# Editing a minibinder against N-(5'-phosphoribosyl)anthranilate isomerase

The target was a Bacteroidota N-(5'-phosphoribosyl)anthranilate isomerase, an enzyme of tryptophan biosynthesis. The site spanned two helices and nearby loops, mixing hydrophobic side chains with charged ones.

Target sequence: MKRVKVCGLKEPPNLVEVSRLGVDFLGFIFYPPSPRCMVLERLPETTRQALEPLPVERVGVFVNARIPEVLEKIAPFQLNCVQLHGEESPEYCAELKRVWPPLKIIKAFRIDASFDFSLTKPYETHCTLFLFDTRSKAYGGSGRTFDWALLENYRGQTPFLLSGGLGPENLEALKNFHHPRLAGYDLNSRFETEPGIKDVPRLERFLKELLSS

The starting minibinder, 69 residues long: MEIKFDDTPYKEAGMETSARFEGGKLHLFVKTPERVYNYVYPVKDAADAKEHALLILPYMLELVRERQQ

Co-folded model of the target and the binder:
Amino acid sequence: MKRVKVCGLKEPPNLVEVSRLGVDFLGFIFYPPSPRCMVLERLPETTRQALEPLPVERVGVFVNARIPEVLEKIAPFQLNCVQLHGEESPEYCAELKRVWPPLKIIKAFRIDASFDFSLTKPYETHCTLFLFDTRSKAYGGSGRTFDWALLENYRGQTPFLLSGGLGPENLEALKNFHHPRLAGYDLNSRFETEPGIKDVPRLERFLKELLSS
Amino acid sequence: MEIKFDDTPYKEAGMETSARFEGGKLHLFVKTPERVYNYVYPVKDAADAKEHALLILPYMLELVRERQQ
Repeated sequence: MKRVKVCGLKEPPNLVEVSRLGVDFLGFIFYPPSPRCMVLERLPETTRQALEPLPVERVGVFVNARIPEVLEKIAPFQLNCVQLHGEESPEYCAELKRVWPPLKIIKAFRIDASFDFSLTKPYETHCTLFLFDTRSKAYGGSGRTFDWALLENYRGQTPFLLSGGLGPENLEALKNFHHPRLAGYDLNSRFETEPGIKDVPRLERFLKELLSS
Repeated sequence: MEIKFDDTPYKEAGMETSARFEGGKLHLFVKTPERVYNYVYPVKDAADAKEHALLILPYMLELVRERQQ
């Protein structure tokens, strides 16, 4: 069964609505240059209570953060996972796991025509998932389809989330894309009514079509 | 069960820290001048709980010292 991550969540009522769509991951961005950066210092108590009975995991997204910056977000946001979207080394991943053993790590890689998939191998012992960010379509024309064909070169064991401009415009291509390690999808900006606010009806319709067999 | 450790560096930075092993879990309390953190996660035993508290606390001290500059 394919898993779904919804990223860039900022507003408590909105993220609670998203959590009730049967998604697997809620993504909070802790990267100040992002227009979707989380500005709260913690999840409100009512939000934490609403999420508690759900099997949804909370993912903190970081780009080259120092380890103490990651650790300080774990408790206030009840993070189950972190997504490392920068140049974080395998050794950085190992240290996070050593300090916080229950933490699940998603290592993100930006995929283009020159990406060497052997670079993923040292991460496999530390990471539960990879995320392959294929947003570089603008750099190569029909990049979404072209970028996804590049994923046939990934022969590792770690399952991955497909990311990068996923939305209704590539639904048919997504339904036809197959890879033995594809674990699910990462959804963000194509499902917003305004910055940081997810369009819940649009998400729901998309998920019904994407996950129907 | 309370976990004892040398908290002198944390007190000197204005932090309040305590740790206990209870119900198969580390319960680590960290109060900084700005906020309170409660870290709770499963560990094997009290010795493991102490080891992990001592891995986490120096990182939290680093943050506090940077923000006091």

Every structure and binding effect here was predicted by computer rather than measured. Each trial edited the baseline, meaning the best binder design up to that point.

## Trial 1: D48E and E66R

Both edits fell in the binder's second helix, where D48 had no steady target contact and E66 formed a salt bridge with target R66. Checked in silico, the pair looked like an upgrade and entered the baseline.

Binder E48 also lacked a steady contact, while the new arginine rested against target R66 despite their shared positive charge. These contacts did not explain the gain, and neither edit could be credited alone.

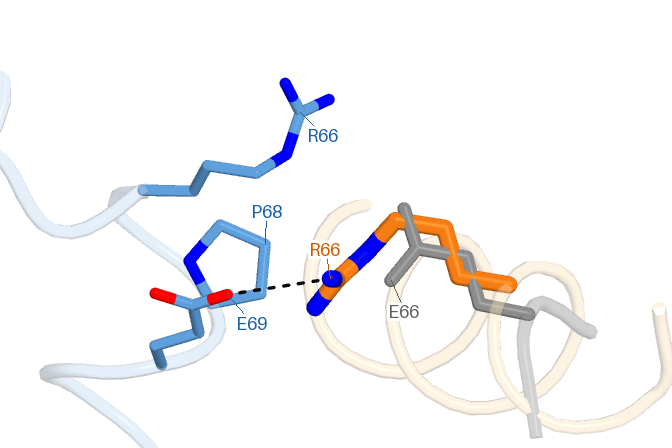
Binder edit E66R, with the old side chain gray, the new one orange, and target R66, P68 and E69 blue. In every panel, a dashed line is a polar contact in that particular model; the discussion ignores those that don't recur across predictions.

## Trial 2: L55Y

Binder L55, which lay against target R98 from the second helix, became tyrosine. Relative to the baseline, this was predicted to be highly detrimental to binding, so leucine stayed.

The tyrosine touched target R98 and V99, and binder Y39 reached target A75, but binder Y41 lost its hydrogen bond to the target's V99 backbone. The bulky ring may have shifted the neighboring fit.

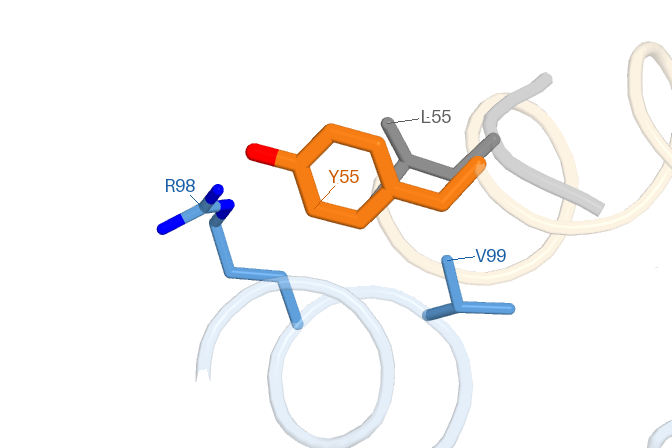
L55Y beside target R98 and V99.

## Trial 3: L63M

Farther along that helix, binder L63 nestled against target P68 and E72. With methionine there, predicted affinity was far lower than the baseline's, and the edit was dropped.

Methionine kept both partners, but binder R35 lost contact with target E41, and binder Y41 lost its hydrogen bond to target V99. A flexible, unbranched chain may have seated the helix less firmly.

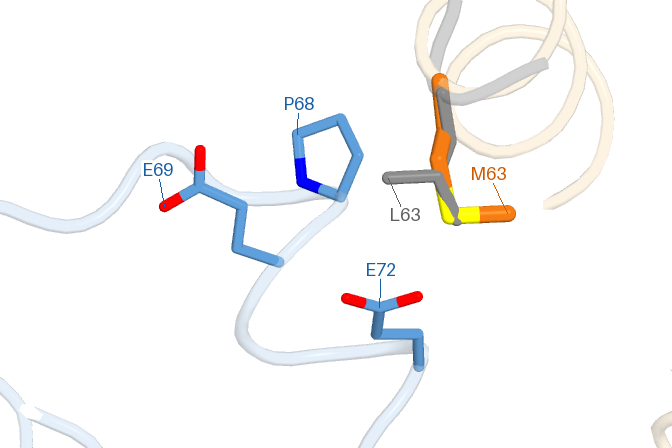
L63M with target P68, E69 and E72.

## Trial 4: L63Y

The same leucine, against target P68 and E72, next became tyrosine. In modelled binding, this variant fell far short of the baseline and was discarded.

The ring touched the same residues, and binder Y37 and Y39 gained packing, but the salt bridge from binder R67 to target E72 disappeared. Tyrosine possibly crowded that pairing.

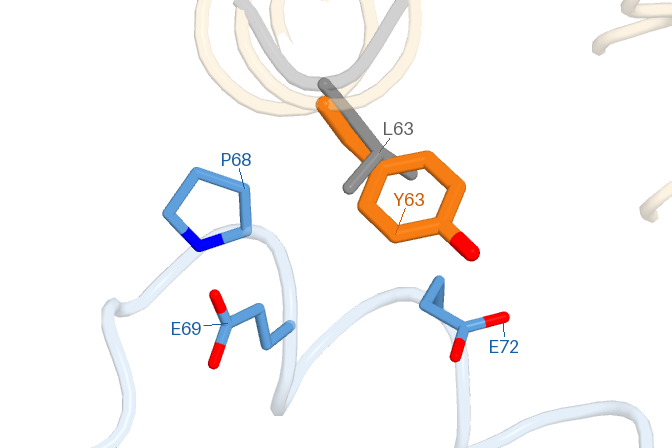
L63Y near target P68, E69 and E72.

## Trial 5: Y41R

On the binder's third strand, Y41 hydrogen-bonded to the target's V99 backbone and lay along target W100, P101 and P102. Following Y41R, the complex showed improved predicted binding, and the edit was kept.

Arginine covered the same loop residues without the hydrogen bond. Binder R35 gained a salt bridge to target E72, and binder Y39 settled against target L71. The long, flexible side chain may have preserved loop packing while letting the strand adjust.

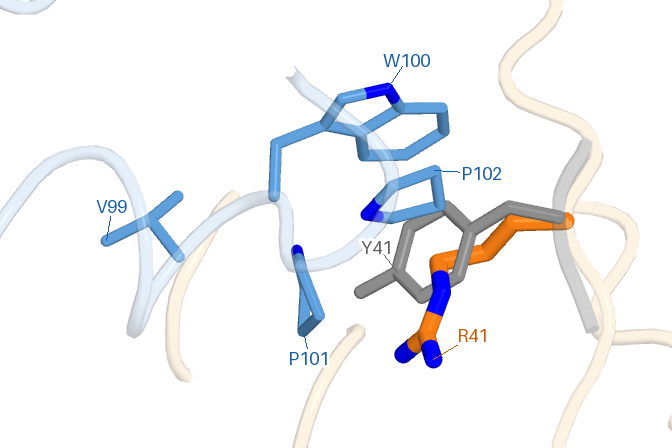
Y41R alongside target V99, W100, P101 and P102.

## Trial 6: L63K and R66E

Lysine replaced binder L63, which touched target P68 and E72, while binder R66, next to target R66, reverted to glutamate. Computationally, this looked like a major downgrade, and the baseline stood.

No reliable bound arrangement emerged, so new contacts could not be read. Putting a charge at leucine's packing position was a plausible cause, though the edits were not separated.

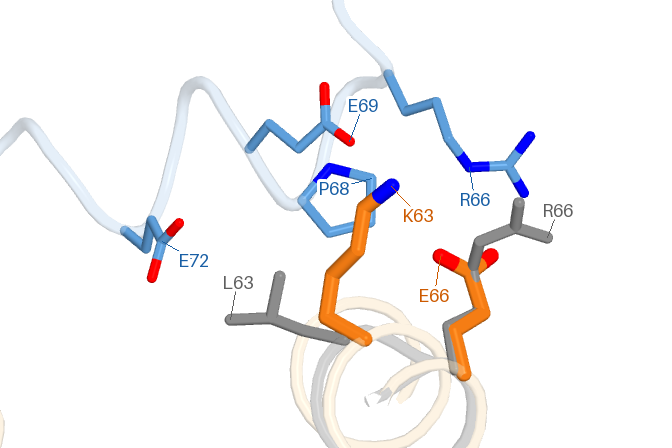
L63K and R66E laid onto the earlier design's pose, with target R66, P68, E69 and E72.

## Trial 7: L63M

Methionine again replaced binder L63 against target P68 and E72, now in a baseline carrying Y41R. The edit was predicted to be severely harmful to binding and was rejected.

This time the binder could not be placed with confidence. The repeated result suggested that leucine's shape mattered, beyond its being hydrophobic.

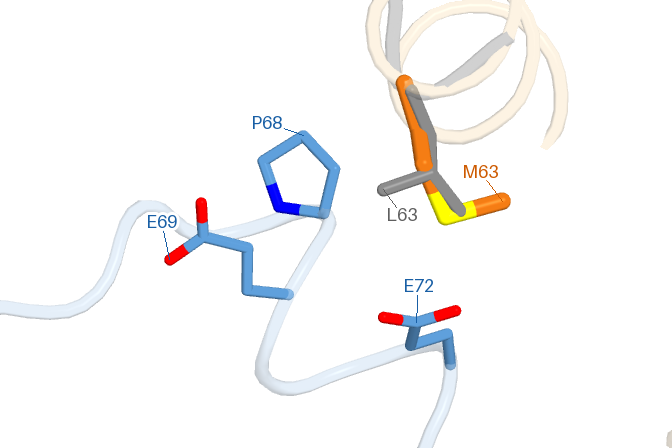
L63M overlaid on the earlier design's pose, with target P68, E69 and E72.

## Trial 8: R41I

Binder R41, stretched along target W100, P101 and P102, became isoleucine. Predicted affinity was lower than the baseline's, so arginine remained.

Isoleucine reached only W100. Binder H52 gained packing and a backbone hydrogen bond with target V99, while binder Y39 lost its packing against target L71. The shorter side chain probably could not span the loop.

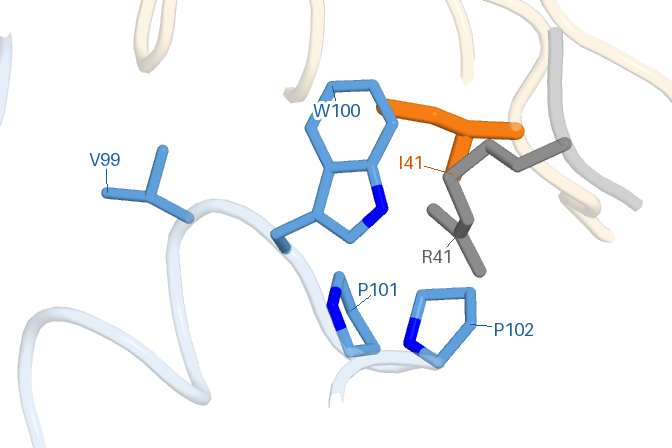
R41I with target V99, W100, P101 and P102.

## Trial 9: I56Y and E62W

Aromatics replaced two residues of the binder's second helix: I56, which touched target W100, and E62, which touched target P68 and formed a salt bridge with target R66. The variant greatly underperformed the baseline in predicted binding and was dropped.

Its position on the target was too uncertain to assign contacts. Crowding by either ring, or loss of the salt bridge, could have been responsible.

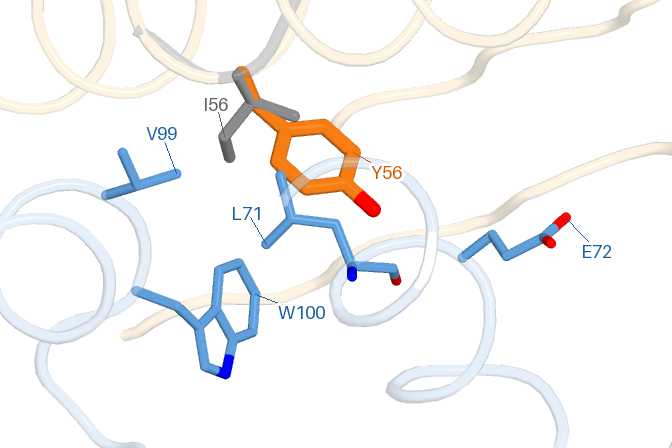
I56Y laid onto the earlier design's pose, with target L71, E72, V99 and W100.

## Trial 10: Y39T

Binder Y39, on the third strand, pressed against target L71 and W100 and hydrogen-bonded to the L71 backbone. Following Y39T, computed binding was badly impaired, and tyrosine was retained.

The prediction gave no dependable placement. Threonine has a hydroxyl too, but was probably too short to reproduce tyrosine's hydrogen bond or packing.

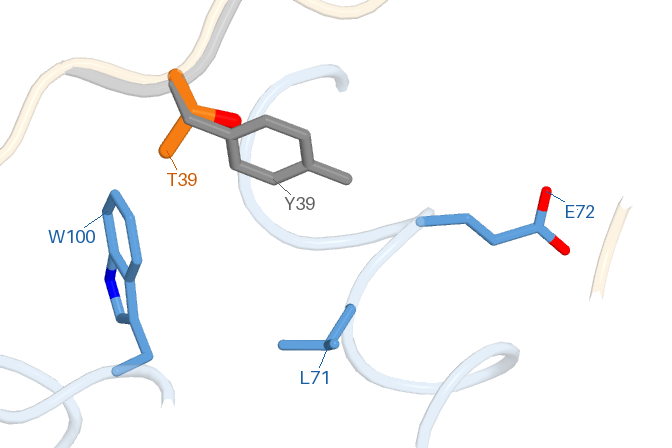
Y39T overlaid on the earlier design's pose, with target L71, E72 and W100.

## Trial 11: Y37W

On the same strand, binder Y37 leaned on target E72 and hydrogen-bonded to it. Checked in silico, tryptophan there looked like a wash and was not adopted.

It touched target E72 and P76 and hydrogen-bonded to the E72 backbone. Either aromatic, each carrying a hydrogen-bond donor, seemed able to fill this role.

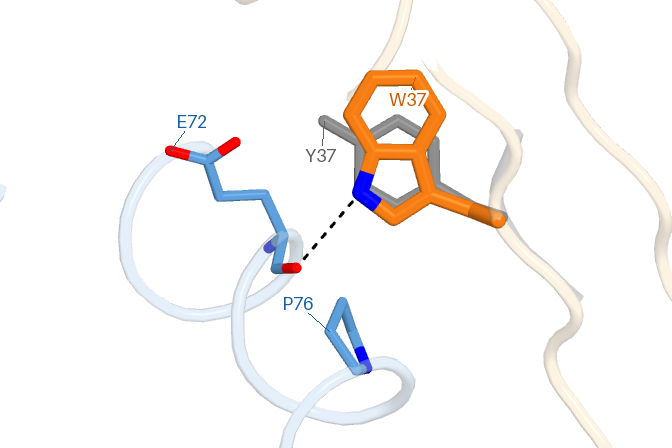
Y37W beside target E72 and P76.

## Trial 12: H52S

Binder H52, which met target P101 from the second helix, became serine. This was predicted to benefit binding relative to the baseline, and it was carried forward.

Serine only grazed target V99, so added contacts did not explain the gain. Removing the ring may have given the target's loop more room.

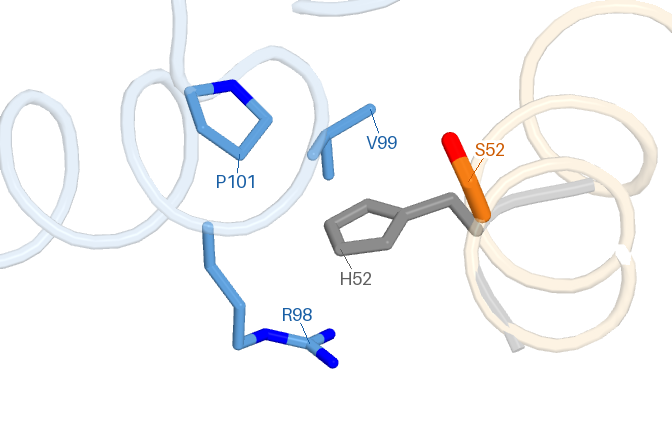
H52S near target R98, V99 and P101.

## Trial 13: R41H and E62P

Histidine replaced binder R41 along target W100, P101 and P102, and proline replaced binder E62 against target P68. Computed affinity was much lower than the baseline's, and neither edit was kept.

Histidine touched only target W100 and P102, and the new proline still met P68. Target E72 lost its salt bridge with binder R35 and its hydrogen bond with binder Y37. Proline, lacking a backbone hydrogen-bond donor, may have distorted the helix, but this pair could not establish that.

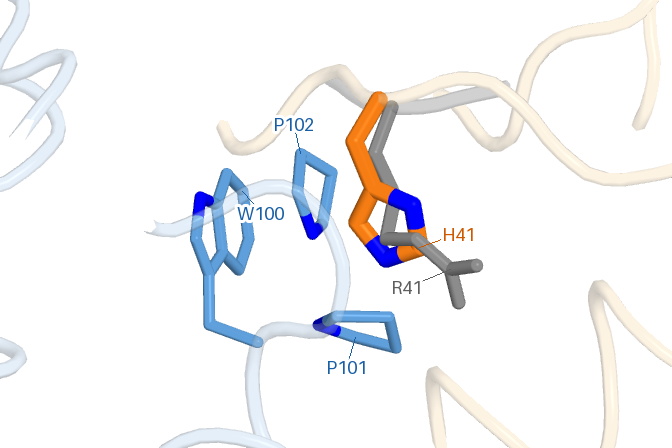
R41H with target W100, P101 and P102.

## Trial 14: R41H and L55I

Histidine again replaced binder R41 at the target's W100 loop, while binder L55, against target R98, became isoleucine. Modelled binding roughly paralleled the baseline, which stayed in place.

Histidine now covered target W100, P101 and P102, and isoleucine touched target R98 and V99. Both seemed adequate substitutes in this combination, making proline the likelier cause of the previous result.

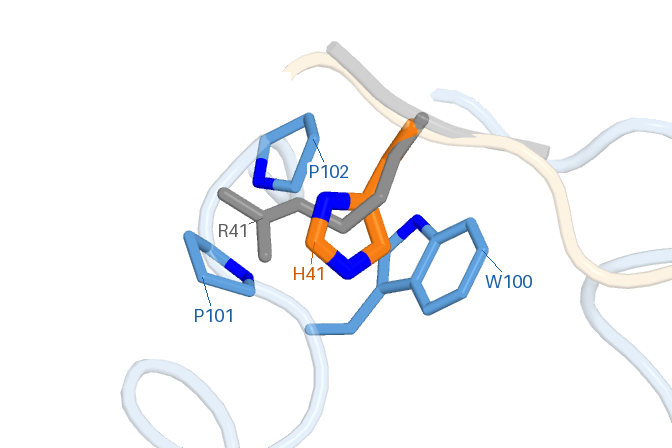
R41H alongside target W100, P101 and P102.

## Trial 15: V40F and I56V

Binder V40, on the third strand, only brushed target W100, whereas binder I56 sat against it from the helix. Following V40F and I56V, predicted binding was essentially unchanged, and the baseline was retained.

Phenylalanine likewise just skimmed W100 and V56 maintained contact, although binder Y39 lost its packing against target L71. A smaller hydrophobic residue at position 56 appeared sufficient, at least in this pairing.

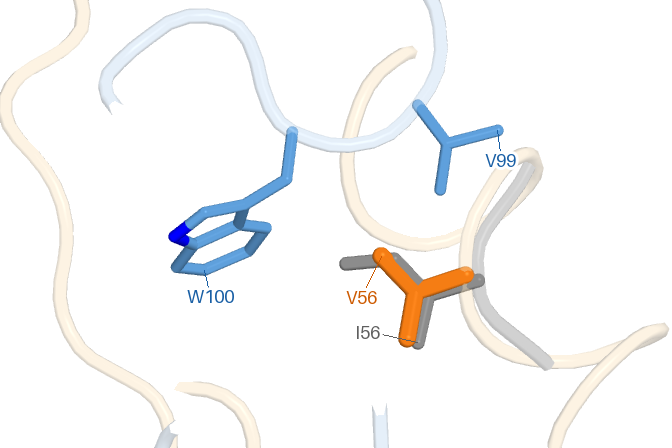
I56V beside target V99 and W100.

## The design with Y41R, D48E, H52S and E66R

The best design overall carried these four edits and was predicted to bind far better than the start, with a confidently modelled interface.

Final sequence: MEIKFDDTPYKEAGMETSARFEGGKLHLFVKTPERVYNYVRPVKDAAEAKESALLILPYMLELVRRRQQ

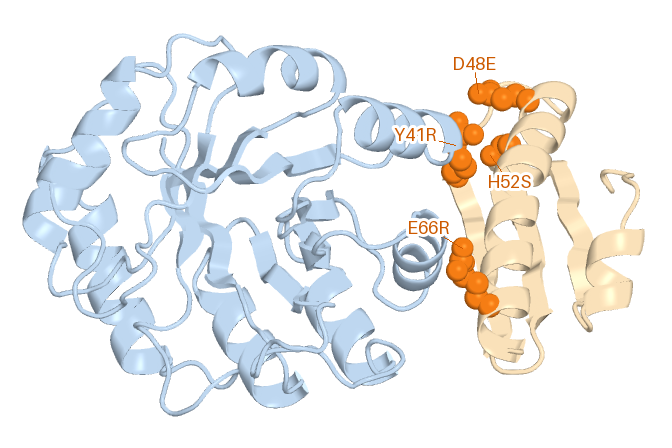
The whole final complex, with the target pale blue, the binder pale orange, and side chains that differ from the start as orange spheres.

## What this target wants from a binder

On the binder's third strand, the predictions favored a hydrogen-bonding aromatic at 37 for target E72, tyrosine at 39 for target L71 and W100, and a side chain at 41 long enough to span target W100 through P102, notably arginine.

On the second helix, they favored modest aliphatic residues at 55 and 56, a small serine at 52, and especially leucine at 63, against target P68 and E72. Binder R66 was favored together with E48, for unclear reasons. Unedited residues also carried the modelled interface: binder Y59 lay across both target helices and hydrogen-bonded to target E95, while binder R35 and R67 formed salt bridges with target E72.

The predictions argued against methionine or tyrosine at binder position 63, tyrosine at 55, and short, branched residues at 39 or 41. Lysine at 63, proline at 62, and large rings at 56 and 62 also looked risky, though each was tried only alongside another edit.